# Side-chain replacements in a minibinder against DksA

The target is the RNA polymerase-binding transcription factor DksA from Gammaproteobacteria.

Target sequence: MNENQLKYFRKILETWKKKIDKKTNQQTVQIQNISENFPDPIDRAVQEEEFNLELRNRDRERKLIEKIDHTLHKIDLKKFGYCVNCKVEIGLRRLEANPIADLCIECKTMDEIREKQIKNHQK

Starting binder sequence: PSPEERVEAIARRVRRAGEPASVVEDRVENLRFYLEYAESEEDAAEITRRFLRAFEEIAEELEAQ

The two are predicted to dock like this:
Amino acid sequence: MNENQLKYFRKILETWKKKIDKKTNQQTVQIQNISENFPDPIDRAVQEEEFNLELRNRDRERKLIEKIDHTLHKIDLKKFGYCVNCKVEIGLRRLEANPIADLCIECKTMDEIREKQIKNHQK
Amino acid sequence: PSPEERVEAIARRVRRAGEPASVVEDRVENLRFYLEYAESEEDAAEITRRFLRAFEEIAEELEAQ
Repeated sequence: MNENQLKYFRKILETWKKKIDKKTNQQTVQIQNISENFPDPIDRAVQEEEFNLELRNRDRERKLIEKIDHTLHKIDLKKFGYCVNCKVEIGLRRLEANPIADLCIECKTMDEIREKQIKNHQK
Repeated sequence: PSPEERVEAIARRVRRAGEPASVVEDRVENLRFYLEYAESEEDAAEITRRFLRAFEEIAEELEAQ
């Protein structure tokens, strides 16, 4: 993978992370404003449910940012685009559709087959 | 056709061409996550166009084998 292709994927990942950070910061301010209210018991129960939903969404976003940062680190080390299991190239078109992919199609297929075999044994 | 219909048509095409269902589903889910953070309709349209182009190129590559 050449330097221009690495710059292309770095920009995509950095742009994606920036958009997530922007949304997360807006959600943090919203949560703080809600918690400053002193509602009656019914309003408090509704606020607590909304707060729990936002915490779960925040956790999902944090994990995504970690995957993006990990992938950006791979770009810096020139390890981007290789399967972590068998070290083959994942492919530019597959990476363009999913830049945080860490398995080639063969390893991903084997994981899917293994998961189906486990499910069948549990029947 | 709607963007969702176009994505589904390409996903079926790629699965017929031999890509594992889990890989196709991950690709579609990644598009949905990316669109969740789109800042405007124009941004969402550009994101969708980029992903659809990539999906179509994958399908063409597989069908040529």

All structures and effects on binding described here are a model's predictions, not measurements.

## Mutant 1: F33L, Y34R, D43E

In the starting binder, F33 and Y34 lie on helix 2, where F33 grazes target W16 and Y34 rests against it. D43, on helix 3, forms a salt bridge with target K19. The three replacements together: a far better binder, by prediction.

L33 reaches target R60 and L64, while R34 and E43 keep their predecessors' partners. Binder E36 gains a salt bridge with target K23, though it also nears the like charge of target E61. Leucine may fit better than the bulky ring, but no replacement can be credited alone. All three are carried forward.

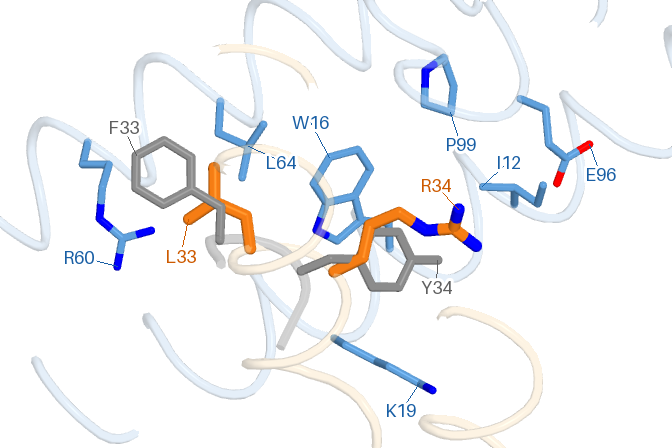
Y34R and F33L near target W16, R60 and L64, with old side chains in gray, new ones in orange and target residues in blue. The close-ups each come from a single predicted structure, whose polar contacts are dashed; the text goes by what most predictions agree on, which may be fewer bonds.

## Mutant 2: R50H, E61A

On binder helix 3, R50 lies against target Y8 and E96, and E61 pairs with target R94. For these replacements, the model expects binding to fall steeply from that of the best design so far.

The mutant cannot be placed reliably on the target, so its contacts are unknown. Histidine is shorter than arginine and mostly neutral, and alanine cannot form a salt bridge, so helix 3 may lose two attachments at once.

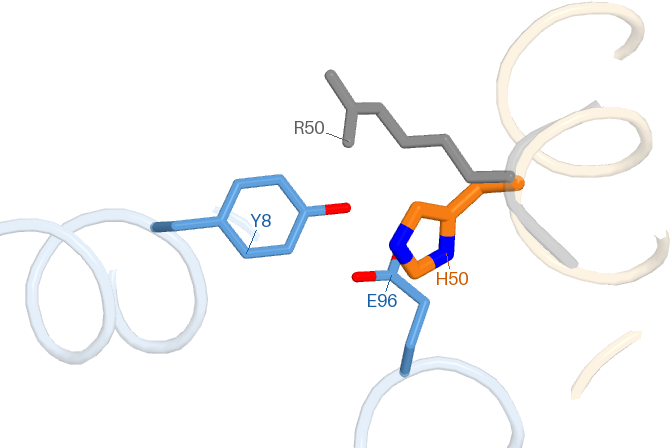
R50H, overlaid on the earlier design's pose, beside target Y8 and E96.

## Mutant 3: E19W, R34L

Binder loop residue E19 forms a salt bridge with target R94, and binder R34 leans on target W16. The predicted consequence of replacing both: a large loss in complex formation.

No dependable arrangement emerges. Tryptophan offers R94 no counter-charge, and leucine cannot make the cation–π interaction that arginine may form with an indole ring. Either could contribute.

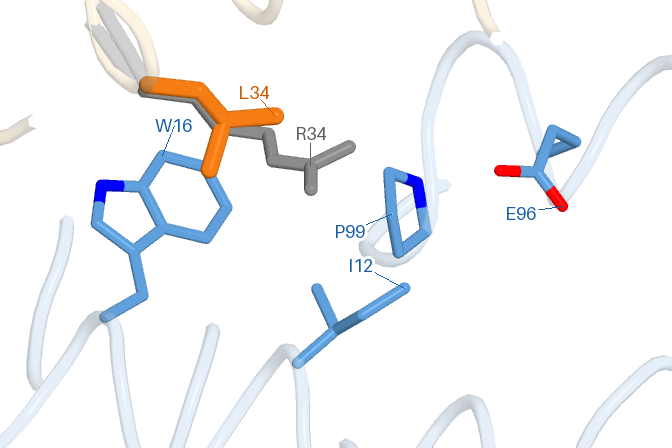
R34L, superimposed on the earlier design's pose, with target I12, W16, E96 and P99.

## Mutant 4: P20I, E39V

Both positions are in binder loops: P20 touches target I105 and T109, while E39 lies along target K19 and pairs with K22. Introducing P20I and E39V is predicted to lower binding greatly.

The model is unsure where this mutant sits. Losing proline may loosen one loop, while valine leaves the other without its acid facing the two lysines.

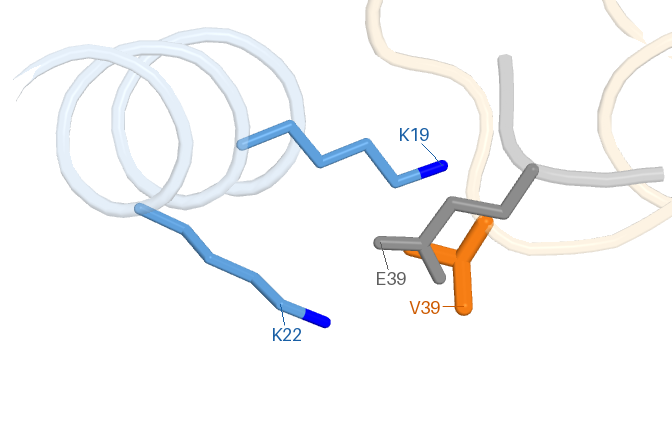
E39V, laid onto the earlier design's pose, near target K19 and K22.

## Mutant 5: N30V, A38Y, E43T

N30, on binder helix 2, hydrogen-bonds to target N98. The binder's loop residue A38 has no consistent partner, and its E43 pairs with target K19. The three replacements: a much worse predicted binder.

There is no trustworthy complex to inspect. The new side chains cannot preserve the hydrogen bond or salt bridge, and tyrosine may crowd the loop, but these effects cannot be separated here.

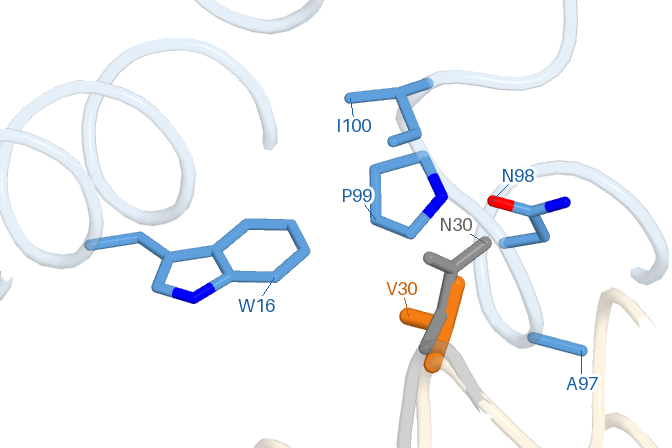
N30V, overlaid on the earlier design's pose, among target W16, N98 and I100.

## Mutant 6: E19W, N30L, L33Q

Binder E19 pairs with target R94, N30 hydrogen-bonds to target N98, and L33 contacts target R60 and L64. For this combination, the model expects binding to drop sharply.

The binding mode is left unresolved. Hydrophobic side chains replace two polar partners of the target, which is a plausible cause, and glutamine's part is unclear.

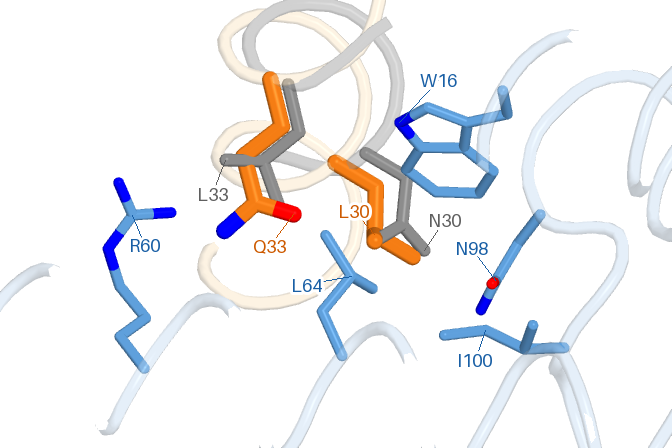
N30L and L33Q with target W16, R60, L64, N98 and I100.

## Mutant 7: E19N, N30E, R34M

In the best design so far, E19, N30 and R34 meet target R94, N98 and W16, respectively. The computed consequence of these replacements for complex formation: a loss.

E30 still hydrogen-bonds to N98, and M34 touches both W16 and target P99, but N19 only brushes target T109. The binder shifts: its P20 and V23 leave target I105, which binder I58 now meets, and V23 also leaves target K108. The missing salt bridge to R94 may let this end of the binder slip.

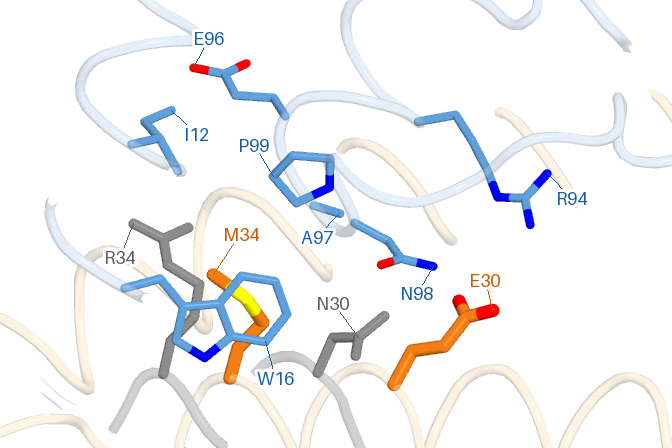
N30E and R34M near target W16, N98 and P99.

## Mutant 8: E39N, F51R

Binder E39 engages target K19 and K22, and F51, on helix 3, covers target A97. Introducing E39N and F51R is expected to weaken binding severely.

The model settles on no reliable placement. Asparagine removes a charge suited to the lysines, and arginine brings one to a nonpolar contact, where shedding water is probably costly.

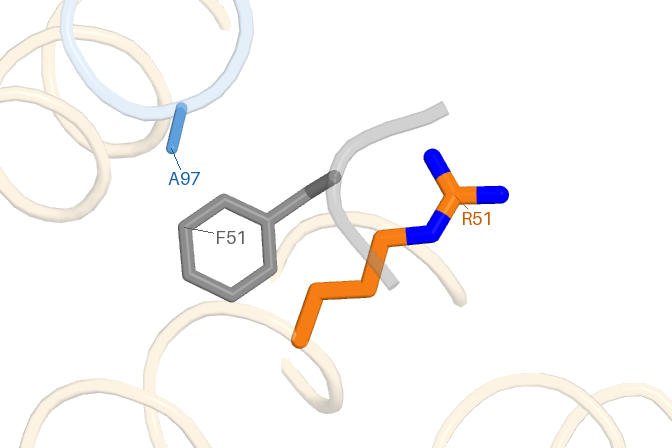
F51R, superimposed on the earlier design's pose, beside target A97.

## Mutant 9: V23I, D26E, I58L

On binder helix 2, V23 rests on target I105 and K108, and D26 pairs with K108. On helix 3, I58 lies against target R93 and R94. These three replacements: a far worse binder in the model.

No credible complex is available to explain this. Each replacement preserves chemical character, which suggests that length or branching matters at one or more of these positions.

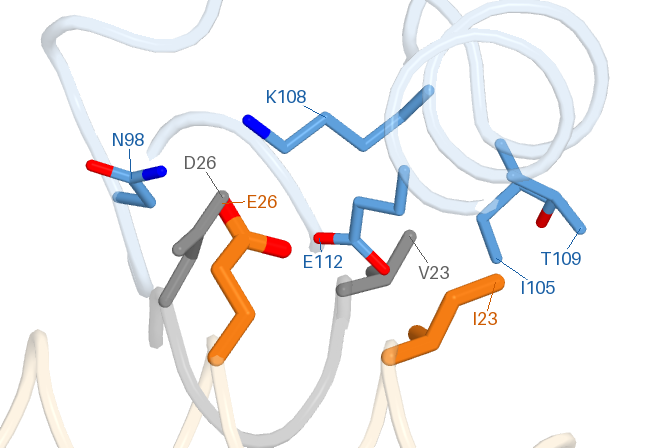
V23I and D26E with target N98, I105, K108, T109 and E112.

## Mutant 10: E19L, D26S

Binder E19 and D26 form salt bridges with target R94 and K108, respectively. For E19L with D26S, the model expects a large fall in binding.

The mutant's position is uncertain. Two basic target residues lose acidic partners together, which probably weakens the attraction around the start of helix 2.

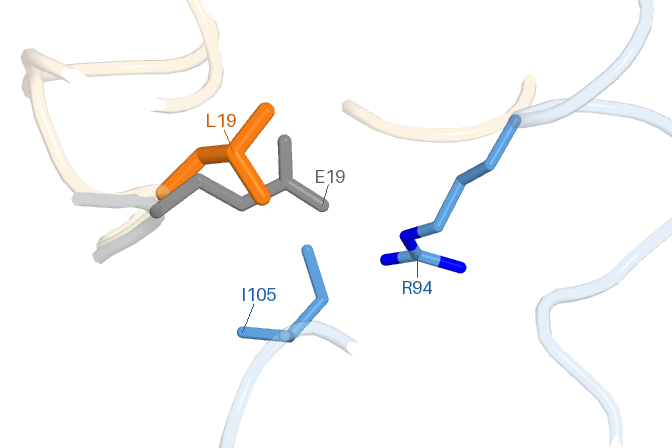
E19L, laid onto the earlier design's pose, near target R94 and I105.

## Mutant 11: S22D, R34L

S22, early in binder helix 2, hydrogen-bonds to target E112, and R34 lies against target W16. The modelled consequence of this pair for complex formation: a heavy loss.

The prediction yields no firm contacts. Aspartate would face E112 with a like charge and no hydroxyl to donate a hydrogen bond. R34L has now appeared in two losses, though never alone.

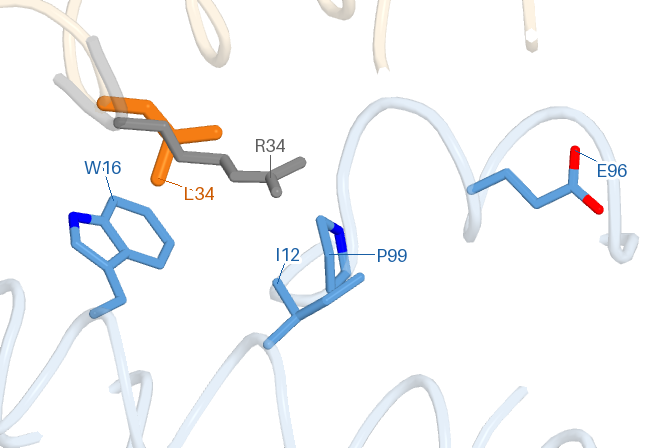
R34L among target I12, W16, E96 and P99.

## Mutant 12: L33P, A54I

Binder L33 contacts target R60 and L64, and A54, on helix 3, sits against target E96. Introducing L33P and A54I is predicted to lower binding drastically.

The model finds no convincing fit. Proline lacks the backbone amide hydrogen that a helix relies on and may distort helix 2, while isoleucine may be too large for alanine's place.

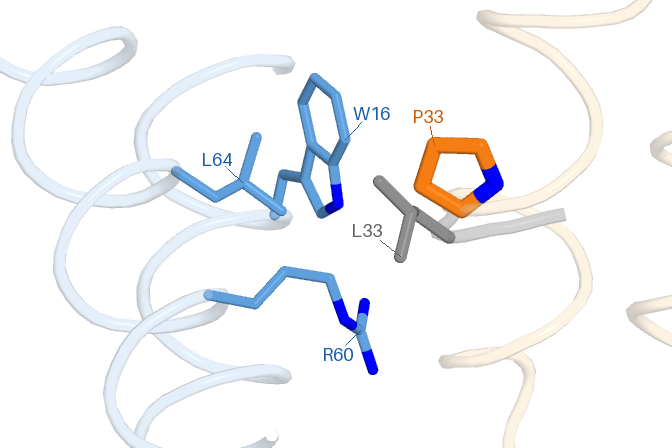
L33P beside target W16, R60 and L64.

## Mutant 13: L33E, F55M

In the best design so far, L33 lies against target R60 and L64, while F55, on helix 3, makes no lasting target contact. L33E with F55M: a far better predicted binder.

E33 keeps the contact with L64, M55 reaches target A97, and binder Y37 gains a hydrogen bond to R60. Flexible methionine may settle against A97 more easily than a rigid ring. Glutamate can pack through its methylene groups and may suit the nearby positive charge, although it shows no salt bridge. Their shares of the gain are unknown, and both are carried forward in the new best design so far.

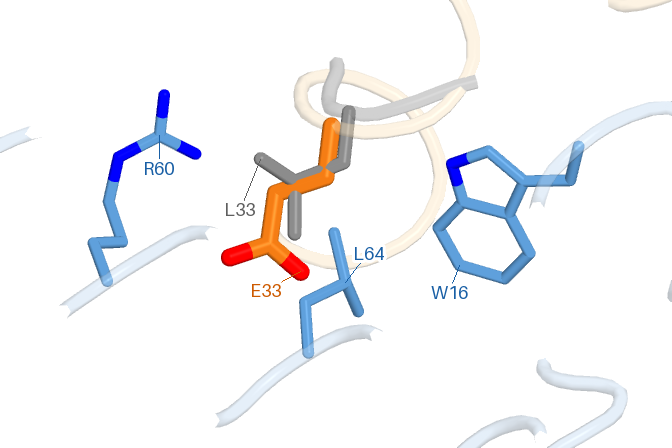
L33E with target W16, R60 and L64.

## Mutant 14: E39K, E43Y, L62F

Binder E39 and E43 pair with target K22 and K19, respectively, and L62, late in helix 3, skims target R94. For these replacements, the model expects binding to fall.

K39 only brushes target T15 and K19, Y43 is similarly loose against target I12 and T15, and F62 still just skims R94. Contacts elsewhere are both gained and lost. The likeliest cause is the removal of both salt bridges, with a positive charge added near the target's lysines.

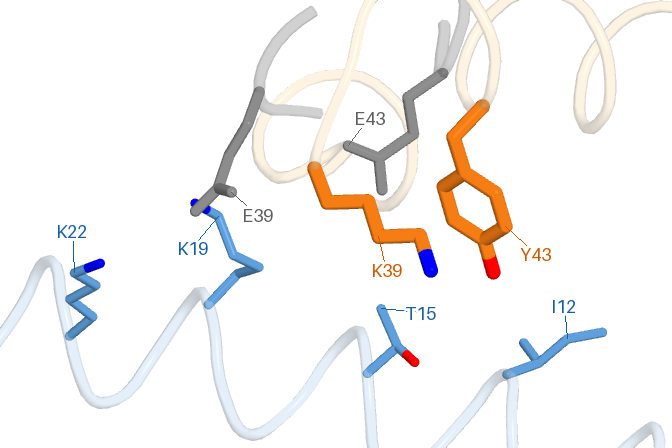
E39K and E43Y near target I12, T15, K19 and K22.

## Mutant 15: N30V, E36Q, F51V

Binder N30 now touches target W16 besides hydrogen-bonding to N98. E36, on helix 2, pairs with target R60 but lies near target E61, and F51 covers target A97. The predicted consequence of replacing all three: little difference in complex formation.

V30 loses the hydrogen bond but adds target I100, Q36 hydrogen-bonds to R60 without the charge repulsion, and V51 still reaches A97. These adjustments may offset the loss of binder M55's contact with A97 and binder E61's salt bridge with target R94. N30V can evidently be tolerated in this setting, but none of the three is carried forward.

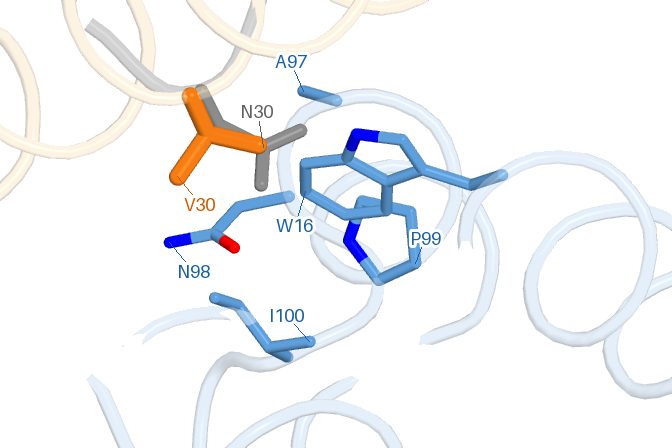
N30V among target W16, A97, N98, P99 and I100.

## Mutant 16: S22H, N30L, I58Q

Binder S22 and N30 hydrogen-bond to target E112 and N98, respectively, and I58 rests on target R93 and R94. Introducing these replacements is expected to reduce binding greatly.

H22 touches E112 but hydrogen-bonds to target T109 instead, L30 meets target W16, N98 and I100, and Q58 scarcely reaches the arginines. Binder E33, A54 and M55 lose contact with target L64, R93 and A97, respectively. Polar glutamine may loosen helix 3, though the other replacements could also disturb the fit.

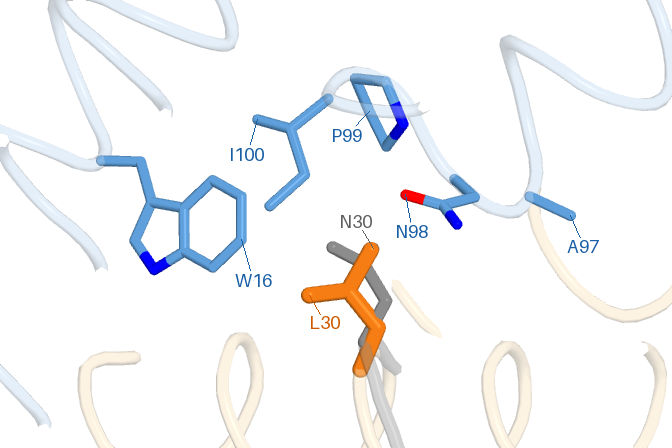
N30L near target W16, N98 and I100.

## Mutant 17: E19L, S22D, E33R

Binder E19 pairs with target R94 and touches I105, S22 hydrogen-bonds to target E112, and E33 contacts target L64. The three replacements: a much worse binder, as computed.

No reliable complex is obtained. Charge offers a likely explanation, since R94 loses an acidic partner, D22 would face E112, and R33 would lie near target R60.

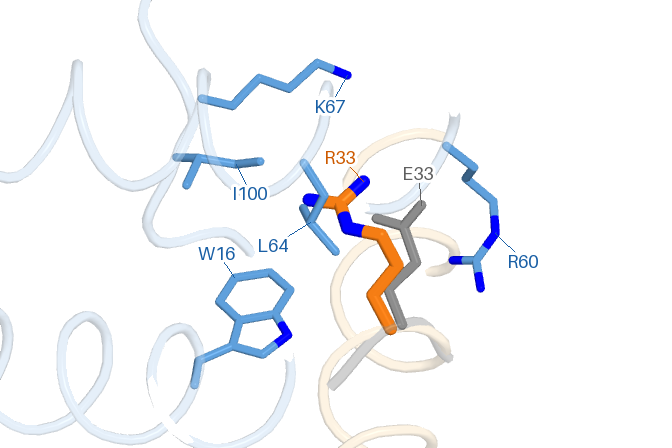
E33R, overlaid on the earlier design's pose, with target R60, L64 and K67.

## The best design and what DksA wants from a binder

The best design overall is mutant 13, which differs from the start by F33E, Y34R, D43E and F55M and is predicted to bind far better, with a confidently modelled interface.

Final sequence: PSPEERVEAIARRVRRAGEPASVVEDRVENLRERLEYAESEEEAAEITRRFLRAMEEIAEELEAQ

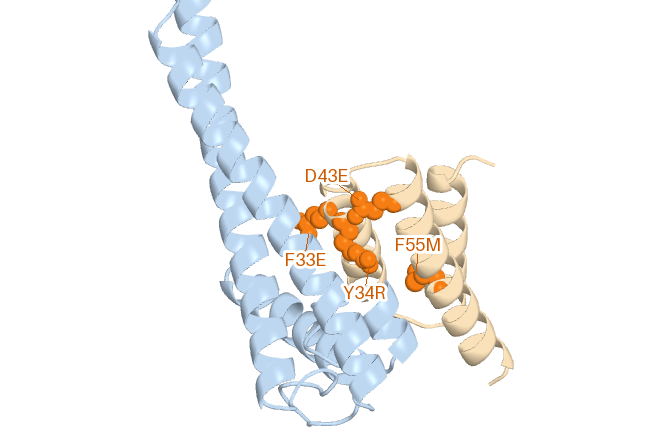
The whole final complex, with the target in pale blue, the binder in pale orange and side chains that differ from the start as orange spheres.

The predictions favor acidic side chains facing the target's basic ones: binder E19 and E61 at target R94, D26 at K108, E39 at K22, E43 at K19, and E57 at R93. Every mutant that removes the acid at binder position 19, 26, 39 or 43 fares worse. Because replacements always come in groups, each preference remains an inference.

Along binder helix 2, the favored design has serine at 22 to hydrogen-bond with target E112, valine at 23 against target I105, and arginine at 34 against target W16. Leucine or glutamate at 33 reaches target L64. Binder Y37, never varied, lies against target K19, I20 and K23 and hydrogen-bonds to target R60 and E61. On helix 3, nonpolar side chains at 51, 54, 55 and 58 cover the target's surface from R93 to A97. Binder positions 30, 36 and 51 allow some latitude, accepting valine, glutamine and valine together.

The predictions argue against placing like charges opposite target E112, R60 or the K19 and K22 pair, putting polar or charged residues at binder position 51 or 58, and introducing proline in the middle of helix 2. Even conservative replacements at binder positions 23, 26 and 58, made together, are predicted to cost much of the binding, so shape appears to matter alongside charge.